# Nanobody changes at the surface of a CheX-like protein

The target is a chemotaxis phosphatase CheX-like domain-containing protein from Nautiliaceae.

Target sequence: MFNIIKEAVKNFMDSIEAKADECNEELGNGFVSKIAITGDENYDIYIIVPHEKLSYIANYYFGDDDYDTEDLTKEIANQIIGNAKIIAAEKNINFDISVPEFLGEFDKNIEYDDMLSFKFNGDKCFYILFKGK

Starting nanobody, numbered sequentially along the chain: EVQLVESGGGLVQPGGSLRLSCTTSTSNVFTYLMGWYRQAPGKQRELVASITSLSITKYADSMKGRFTISRDNARNTVFLEMNNLTTEDTAVYYCNAKVLGAGRGAQDYWGQGTQVTVSS

Co-folded model of the target and the binder:
């Protein structure tokens, strides 16, 4: 599952003409969406989007920066995990994904087993937290 | 290669309604940013409406309130409901898909178009 999400992240970054850089920062603030996956893989997945990156992504999706924060944060999560479902199916790994749930600001009390982090165009990292079910 | 097939165009009287459909060749439509564009004779192609993977919609100002975009991912289909049509709505209507998670740069796919003619 971790490597599938890593590939999905690369595809997401390519689609917004961004190159992912290694994130060296501690788990930081951002808007959080939760997606549950069920089937051959069973996880709660938390996607943390840094506040400062929403306008850039909105310009690629909508052609402007007129967006709702909750809607766009959930859309980003759905794009990454939706692509992960497609990649997984090509490897004969099948799961359903939930509608994303917006959780607001990052809460340090979120439990997780594994983490993926990345950034583009300077500071502020995205985080993807995996909690096995 | 994603193929898009539009249907539902035709001749309609002013004040009438039509429902356009766009069916995709792949079940991966659930991640696509979908849109309807139109092109009238002698004019440039213009956005009518778009809808995200989570059904967030945007409309061109002149279409707001008359047209409704929707999607049915189980049927790999996107719809445009057009109400209160006028002769100025006469155009070829094109379905568009932006595949955001499939490699370098957004890939745009276009259907062949469906003719809508509003005439008394």
């Amino acid at each position: 599952m971790f490597n599938i999400i890593k590939e999905a992240v690369k595809n997401f970054m390519d689609s917004i003409e961004a190159k992912a850089d290694e994130c060296n920062e501690e788990l930081g603030n951002g808007f959080v969406s939760k997606i549950a996956i069920t089937g051959d893989e069973n996880y709660d997945i938390y996607i943390i989007v840094p506040h400062e990156k929403l306008s850039y992504i909105a310009n690629y999706y909508f052609g402007d920066d007129d967006y709702d924060t909750e809607d766009l944060t959930k859309e980003i999560a759905n794009q990454i995990i939706g692509n992960a479902k497609i990649i997984a199916a090509e490897k004969n790994i099948n799961f359903d994904i939930s509608v994303p749930e917006f959780l607001g600001e990052f809460d340090k009390n979120i439990e997780y087993d594994d983490m993926l982090s990345f950034k583009f165009n300077g500071d502020k990292c995205f985080y993807i937290l995996f909690k096995g079910k | 290669e994603v193929q898009l097939v539009e249907s539902g165009g035709g001749l309609v009287q002013p004040g009438g309604s039509l429902r356009l459909s766009c069916t995709t060749s792949t079940s991966n439509v659930f991640t696509y940013l979908m849109g309807w564009y139109r092109q009238a004779p002698g004019k440039q192609r213009e956005l009518v409406a778009s809808i995200t993977s989570l059904s967030i919609t945007k409309y061109a100002d002149s279409m707001k309130g008359r047209f409704t975009i929707s999607r049915d991912n189980a049927r790999n289909t996107v719809f445009l409901e057009m109400n209160n049509l006028t002769t100025e709505d006469t155009a070829v209507y094109y379905c568009n898909a932006k595949v955001l998670g499939a490699g370098r740069g957004a890939q745009d796919y276009w259907g062949q178009g469906t003719q809508v003619t509003v005439s008394s």

All structures and outcomes here are computed rather than measured, with each effect inferred by comparing predicted interfaces.

## The CDR3 loop

Problem: What happens when the binder takes G101A and G103L together?

Solution: Predicted affinity is about the same, so neither change is kept. A101 retains the backbone hydrogen bond to target N83 and adds packing against it. G103 only grazes target N11, D14 and S15, whereas L103 rests on target I87, and binder A106 now meets target S15. The extra packing brings no clear benefit.

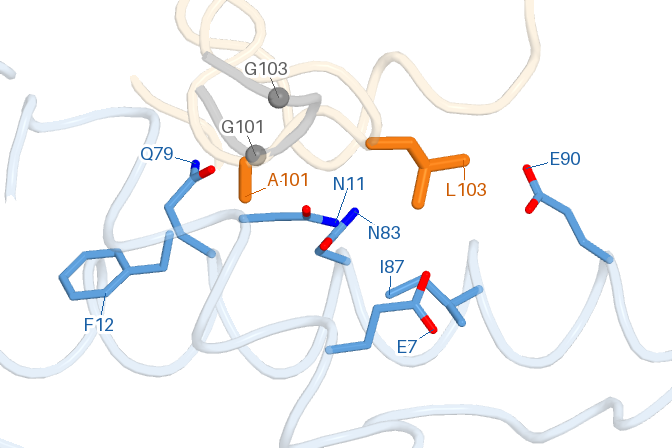
G101A and G103L near target N11, N83 and I87, with old side chains in gray, new ones in orange and target residues in blue. In every panel, a dashed line is a polar contact in that particular model; the text follows the consensus of the predictions, so the two can differ.

Problem: How does G105R affect the binder?

Solution: The change is predicted to be harmless but no improvement, and the parent sequence stays. G105 forms a backbone-to-backbone hydrogen bond with target D14, while R105 merely brushes target D14 and S15. That bond therefore seems dispensable, and the arginine forms no salt bridge in its place.

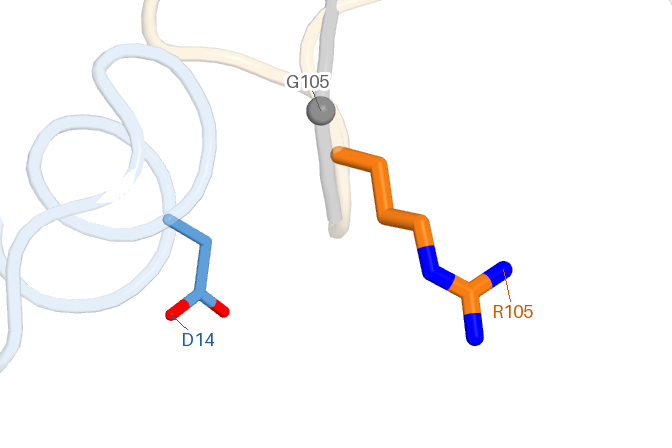
G105R beside target D14.

## CDR2 and the helix around target E75

Problem: What do S53D and L54F do as a pair?

Solution: The mutant is level with the parent sequence in silico and is not adopted. S53 hydrogen-bonds to target E75, N78 and Q79, but D53 keeps only the N78 link. F54 preserves leucine's backbone bond to target E75 and its packing on E75, N78 and P100, while trading target K74 for V99. The binder also shifts, so that CDR1 leaves target I86 and its Y32 reaches target S15 and Y61. Gains and losses may cancel.

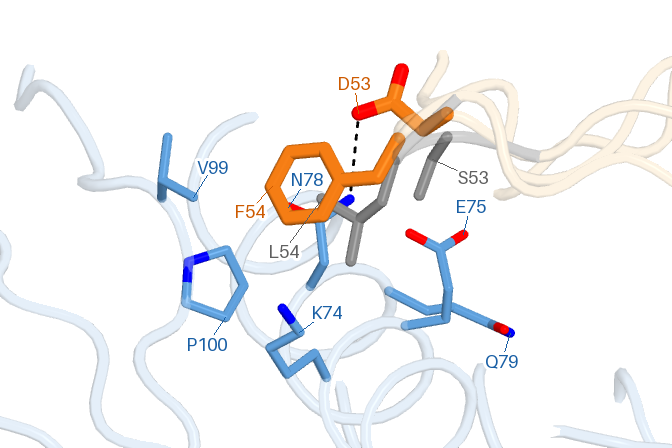
S53D and L54F among target E75, N78, Q79, V99 and P100.

Problem: What does L54F do alone?

Solution: It is strongly disfavored by the calculation and is dropped. L54 lies against target K74, E75, N78 and P100, but with phenylalanine there is no reliable placement of the binder. The ring may be too bulky for the original pose, and tolerated alongside S53D because the binder sits differently.

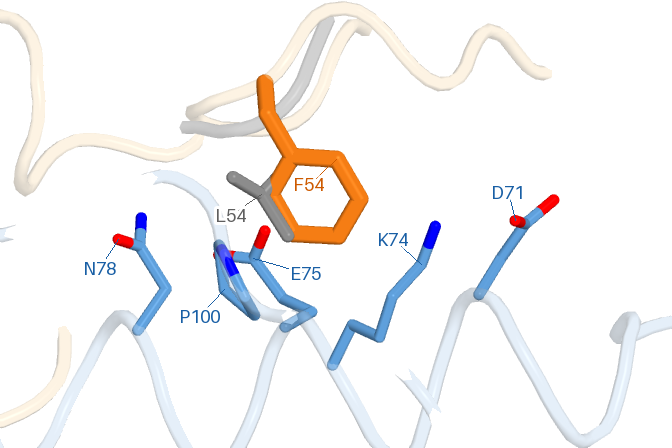
L54F with target K74, E75, N78 and P100.

Problem: And if L54F is combined with G105Y in CDR3?

Solution: Predicted affinity is far lower, so the parent sequence stands. The changes replace the leucine beside target P100 and the glycine bonded to target D14, and the resulting model is too uncertain to show new contacts. L54F could explain this by itself, leaving the effect of G105Y unknown.

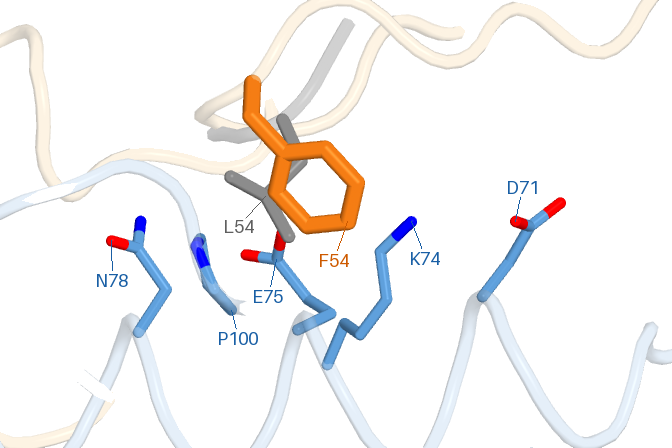
L54F in the double mutant, near target D71, K74, E75, N78 and P100.

## The loops facing target D71 to E90

Problem: How does the binder fare with S55G in CDR2 and G103R in CDR3?

Solution: This mutant is predicted to bind more tightly and becomes the parent sequence. Position 55 has no lasting target contact before or after. R103, unlike the glycine, reaches target E90 and forms a salt bridge. Binder L100 also gains a backbone hydrogen bond to target N83, and binder A106 settles on target S15. Charge pairing is a plausible cause, though neither change is tested alone.

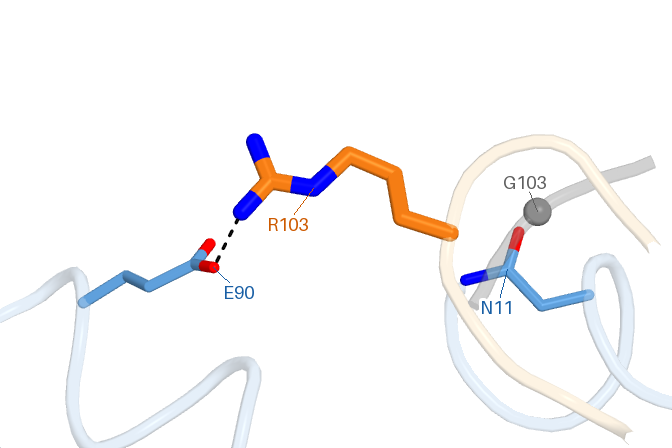
G103R near target N11 and E90, with the old binder laid onto the new pose.

Problem: What follows from I56L in CDR2?

Solution: The mutant underperforms in silico, and I56 stays. Both side chains pack against target D71, so the contacts do not explain the difference. Isoleucine branches closer to the backbone and may suit the local shape better.

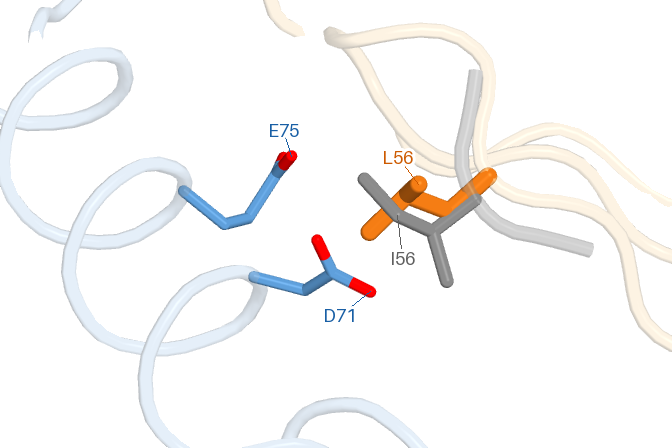
I56L beside target D71 and E75.

Problem: What is the effect of N28D in CDR1?

Solution: It is predicted to be harmful and is not kept. Asparagine and aspartate both lie against target I86. With the contact unchanged, one possible cost is placing a charged group, which prefers water, next to a hydrophobic side chain.

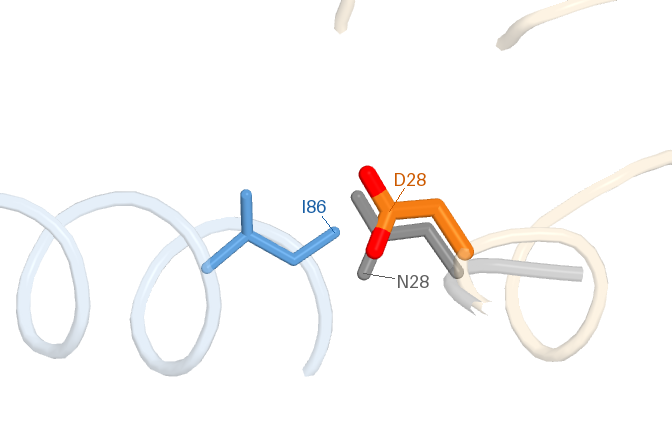
N28D next to target I86.

Problem: How do S53V and G105E act together?

Solution: The mutant is predicted to bind much more weakly, and both changes are discarded. In the parent sequence, S53 hydrogen-bonds to target E75 and N78, while G105 now only skims target D14 and S15. The mutant has no dependable pose. Branched valine may crowd CDR2, or glutamate may be repelled by target D14, but the two cannot be separated.

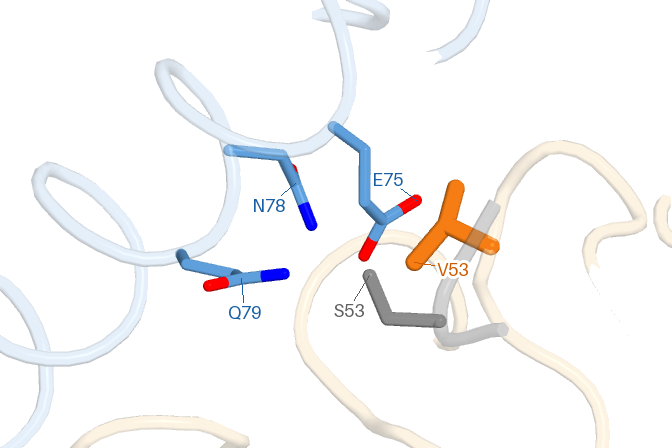
S53V with target E75, N78 and Q79.

## Binder position 100 and the neighboring loops

Problem: What does L100F do in CDR3?

Solution: Predicted affinity is higher, and F100 enters the parent sequence. Like leucine, it packs against target S15 and Y61 and bonds through its backbone to target N83. The larger ring also reaches target Y60, probably covering this aromatic patch more fully.

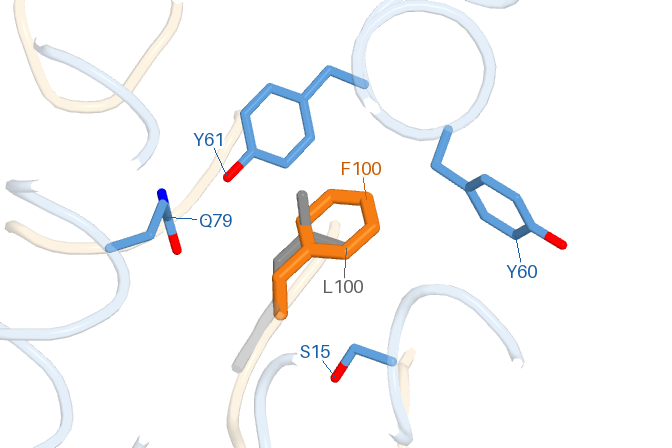
L100F among target S15, Y60, Y61 and Q79.

Problem: What comes of making L54W and F100H at once?

Solution: The calculation heavily disfavors the pair, so the parent sequence is unchanged. L54 packs between target K74, E75, N78 and P100, and binder F100 covers target Y60 and Y61, but the mutant cannot be placed with confidence. Tryptophan may be too large, and histidine too polar for the tyrosine patch. Either or both could be responsible.

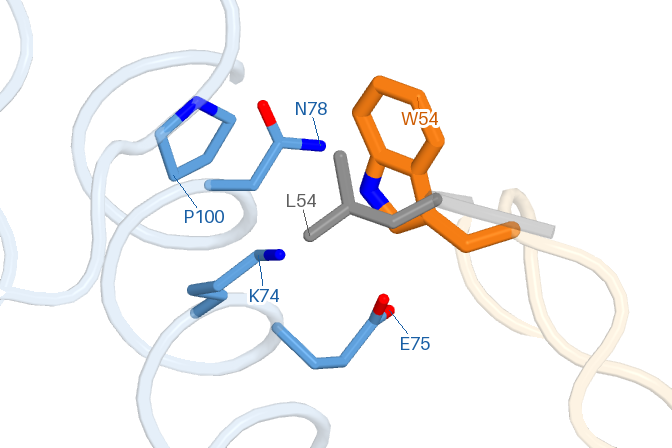
L54W near target K74, E75, N78 and P100.

Problem: How does F30L in CDR1 combine with L54F?

Solution: This mutant underperforms by a wide margin in silico and is set aside. F30 lies on target G82, K85 and I86, and L54 beside target P100, but no trustworthy pose shows what their replacements do. Since L54F alone is already strongly disfavored in an earlier parent sequence, this says little about F30L.

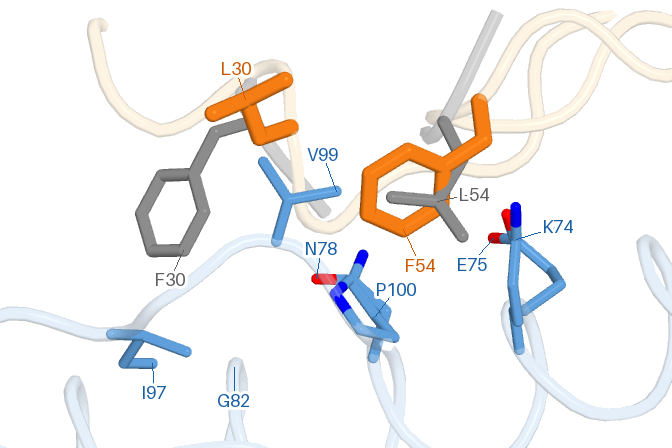
F30L and L54F with target E75, N78, G82, V99 and P100.

Problem: What happens with S53Q plus the reversal F100L?

Solution: The mutant outperforms the parent sequence in silico and replaces it. Q53 gives up serine's hydrogen bonds to target E75 and N78 and touches them only lightly. The pose shifts, and L100 packs on target N11, Q79 and N83, where F100 had covered S15, Y60 and Y61. CDR1 loses its packing on target I86 and its backbone bond to target Q79, but binder F30 gains target N78 and Q79, and binder Y32 gains target S15.

Only S53Q separates this mutant from the parent sequence before L100F, so glutamine appears helpful when leucine occupies position 100. It may act by resettling the binder, although a similar shift with S53D and L54F brings no gain.

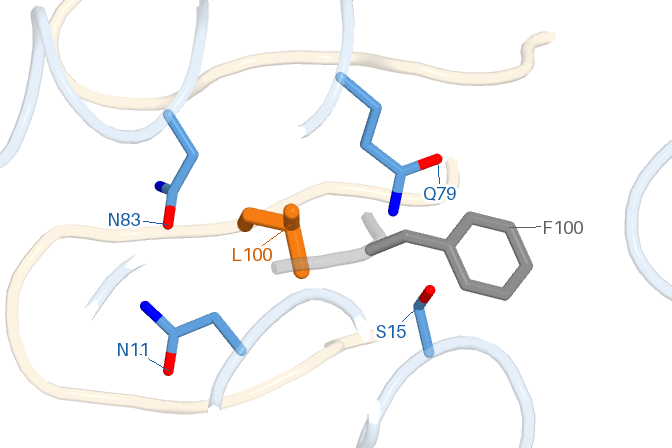
F100L near target N11, S15, Q79 and N83, with the old binder laid onto the new pose.

## CDR2 beside target Y61 and F62

Problem: How does the binder respond to T52Y?

Solution: It is predicted to bind more weakly, so T52 remains. Both residues pack on target Y61, F62 and E75, but tyrosine loses the hydrogen bond to E75. Binder K58 also loses its salt bridges to target D64 and D66, perhaps displaced by the ring. New hydrogen bonds from binder K58 to target F62 and binder L100 to target N83 apparently do not compensate.

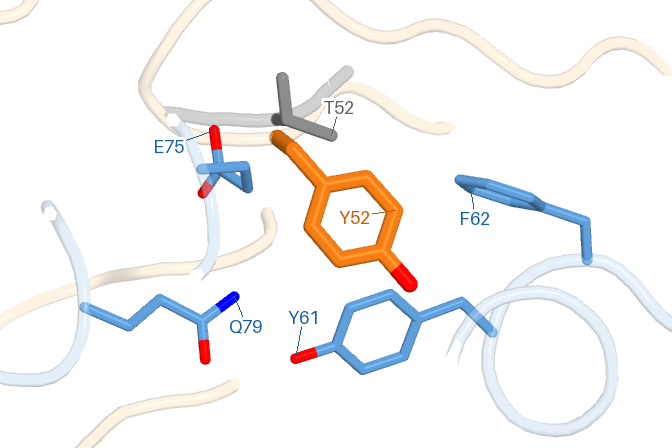
T52Y with target Y61, F62, E75 and Q79.

Problem: What about T52N at the same position?

Solution: Predicted affinity is much lower, and threonine stays. No credible pose emerges to compare with threonine's contacts at target Y61, F62 and E75. Asparagine is also small and polar, which suggests that threonine's particular shape and hydroxyl placement matter.

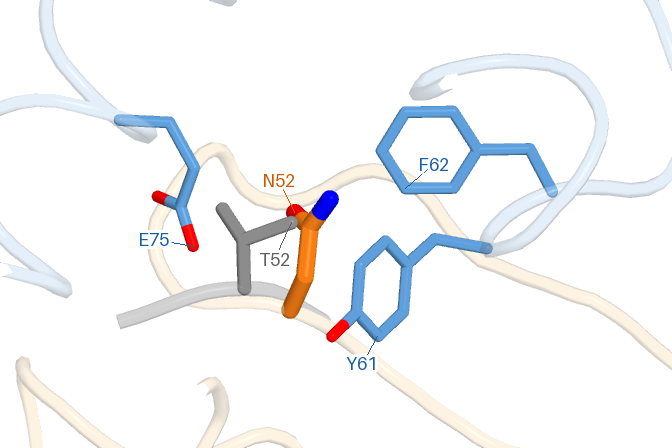
T52N beside target Y61, F62 and E75.

## The whole interface

The best design carries S53Q, S55G and G103R. It has a confidently modelled interface and is predicted to bind far more tightly than the starting nanobody.

Final sequence: EVQLVESGGGLVQPGGSLRLSCTTSTSNVFTYLMGWYRQAPGKQRELVASITQLGITKYADSMKGRFTISRDNARNTVFLEMNNLTTEDTAVYYCNAKVLGARRGAQDYWGQGTQVTVSS

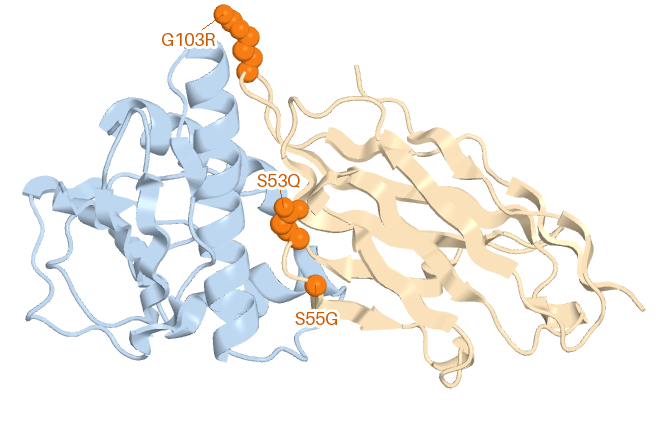
The final complex, with the target in pale blue, the binder in pale orange and side chains that differ from the start as orange spheres.

In CDR2, the predictions favor a close fit around target E75. They prefer threonine at binder position 52 for packing and hydrogen bonding, leucine at 54 against target K74, N78 and P100, and isoleucine at 56 against target D71. Binder K58 supplies a positive charge for target D64 and D66. Glutamine is favored at 53 despite little direct contact.

In CDR1, aromatic F30 and Y32 pack around target Q79, and L33 meets target Y61. CDR3 bonds through its backbone to target N11, D14 and N83, while its small A102 lies against target I86 and I87. The predictions favor arginine at 103 facing target E90, at least together with G55. They also favor a hydrophobic residue at 100: phenylalanine helps in the earlier pose, and leucine serves in the final one.

The calculations argue against tyrosine or asparagine at binder position 52, leucine at 56 and aspartate at 28. Aromatic residues at 54 are strongly disfavored except for phenylalanine paired with S53D. S53V, G105E, G105Y, F100H and F30L appear only in disfavored pairs, so their individual effects remain uncertain.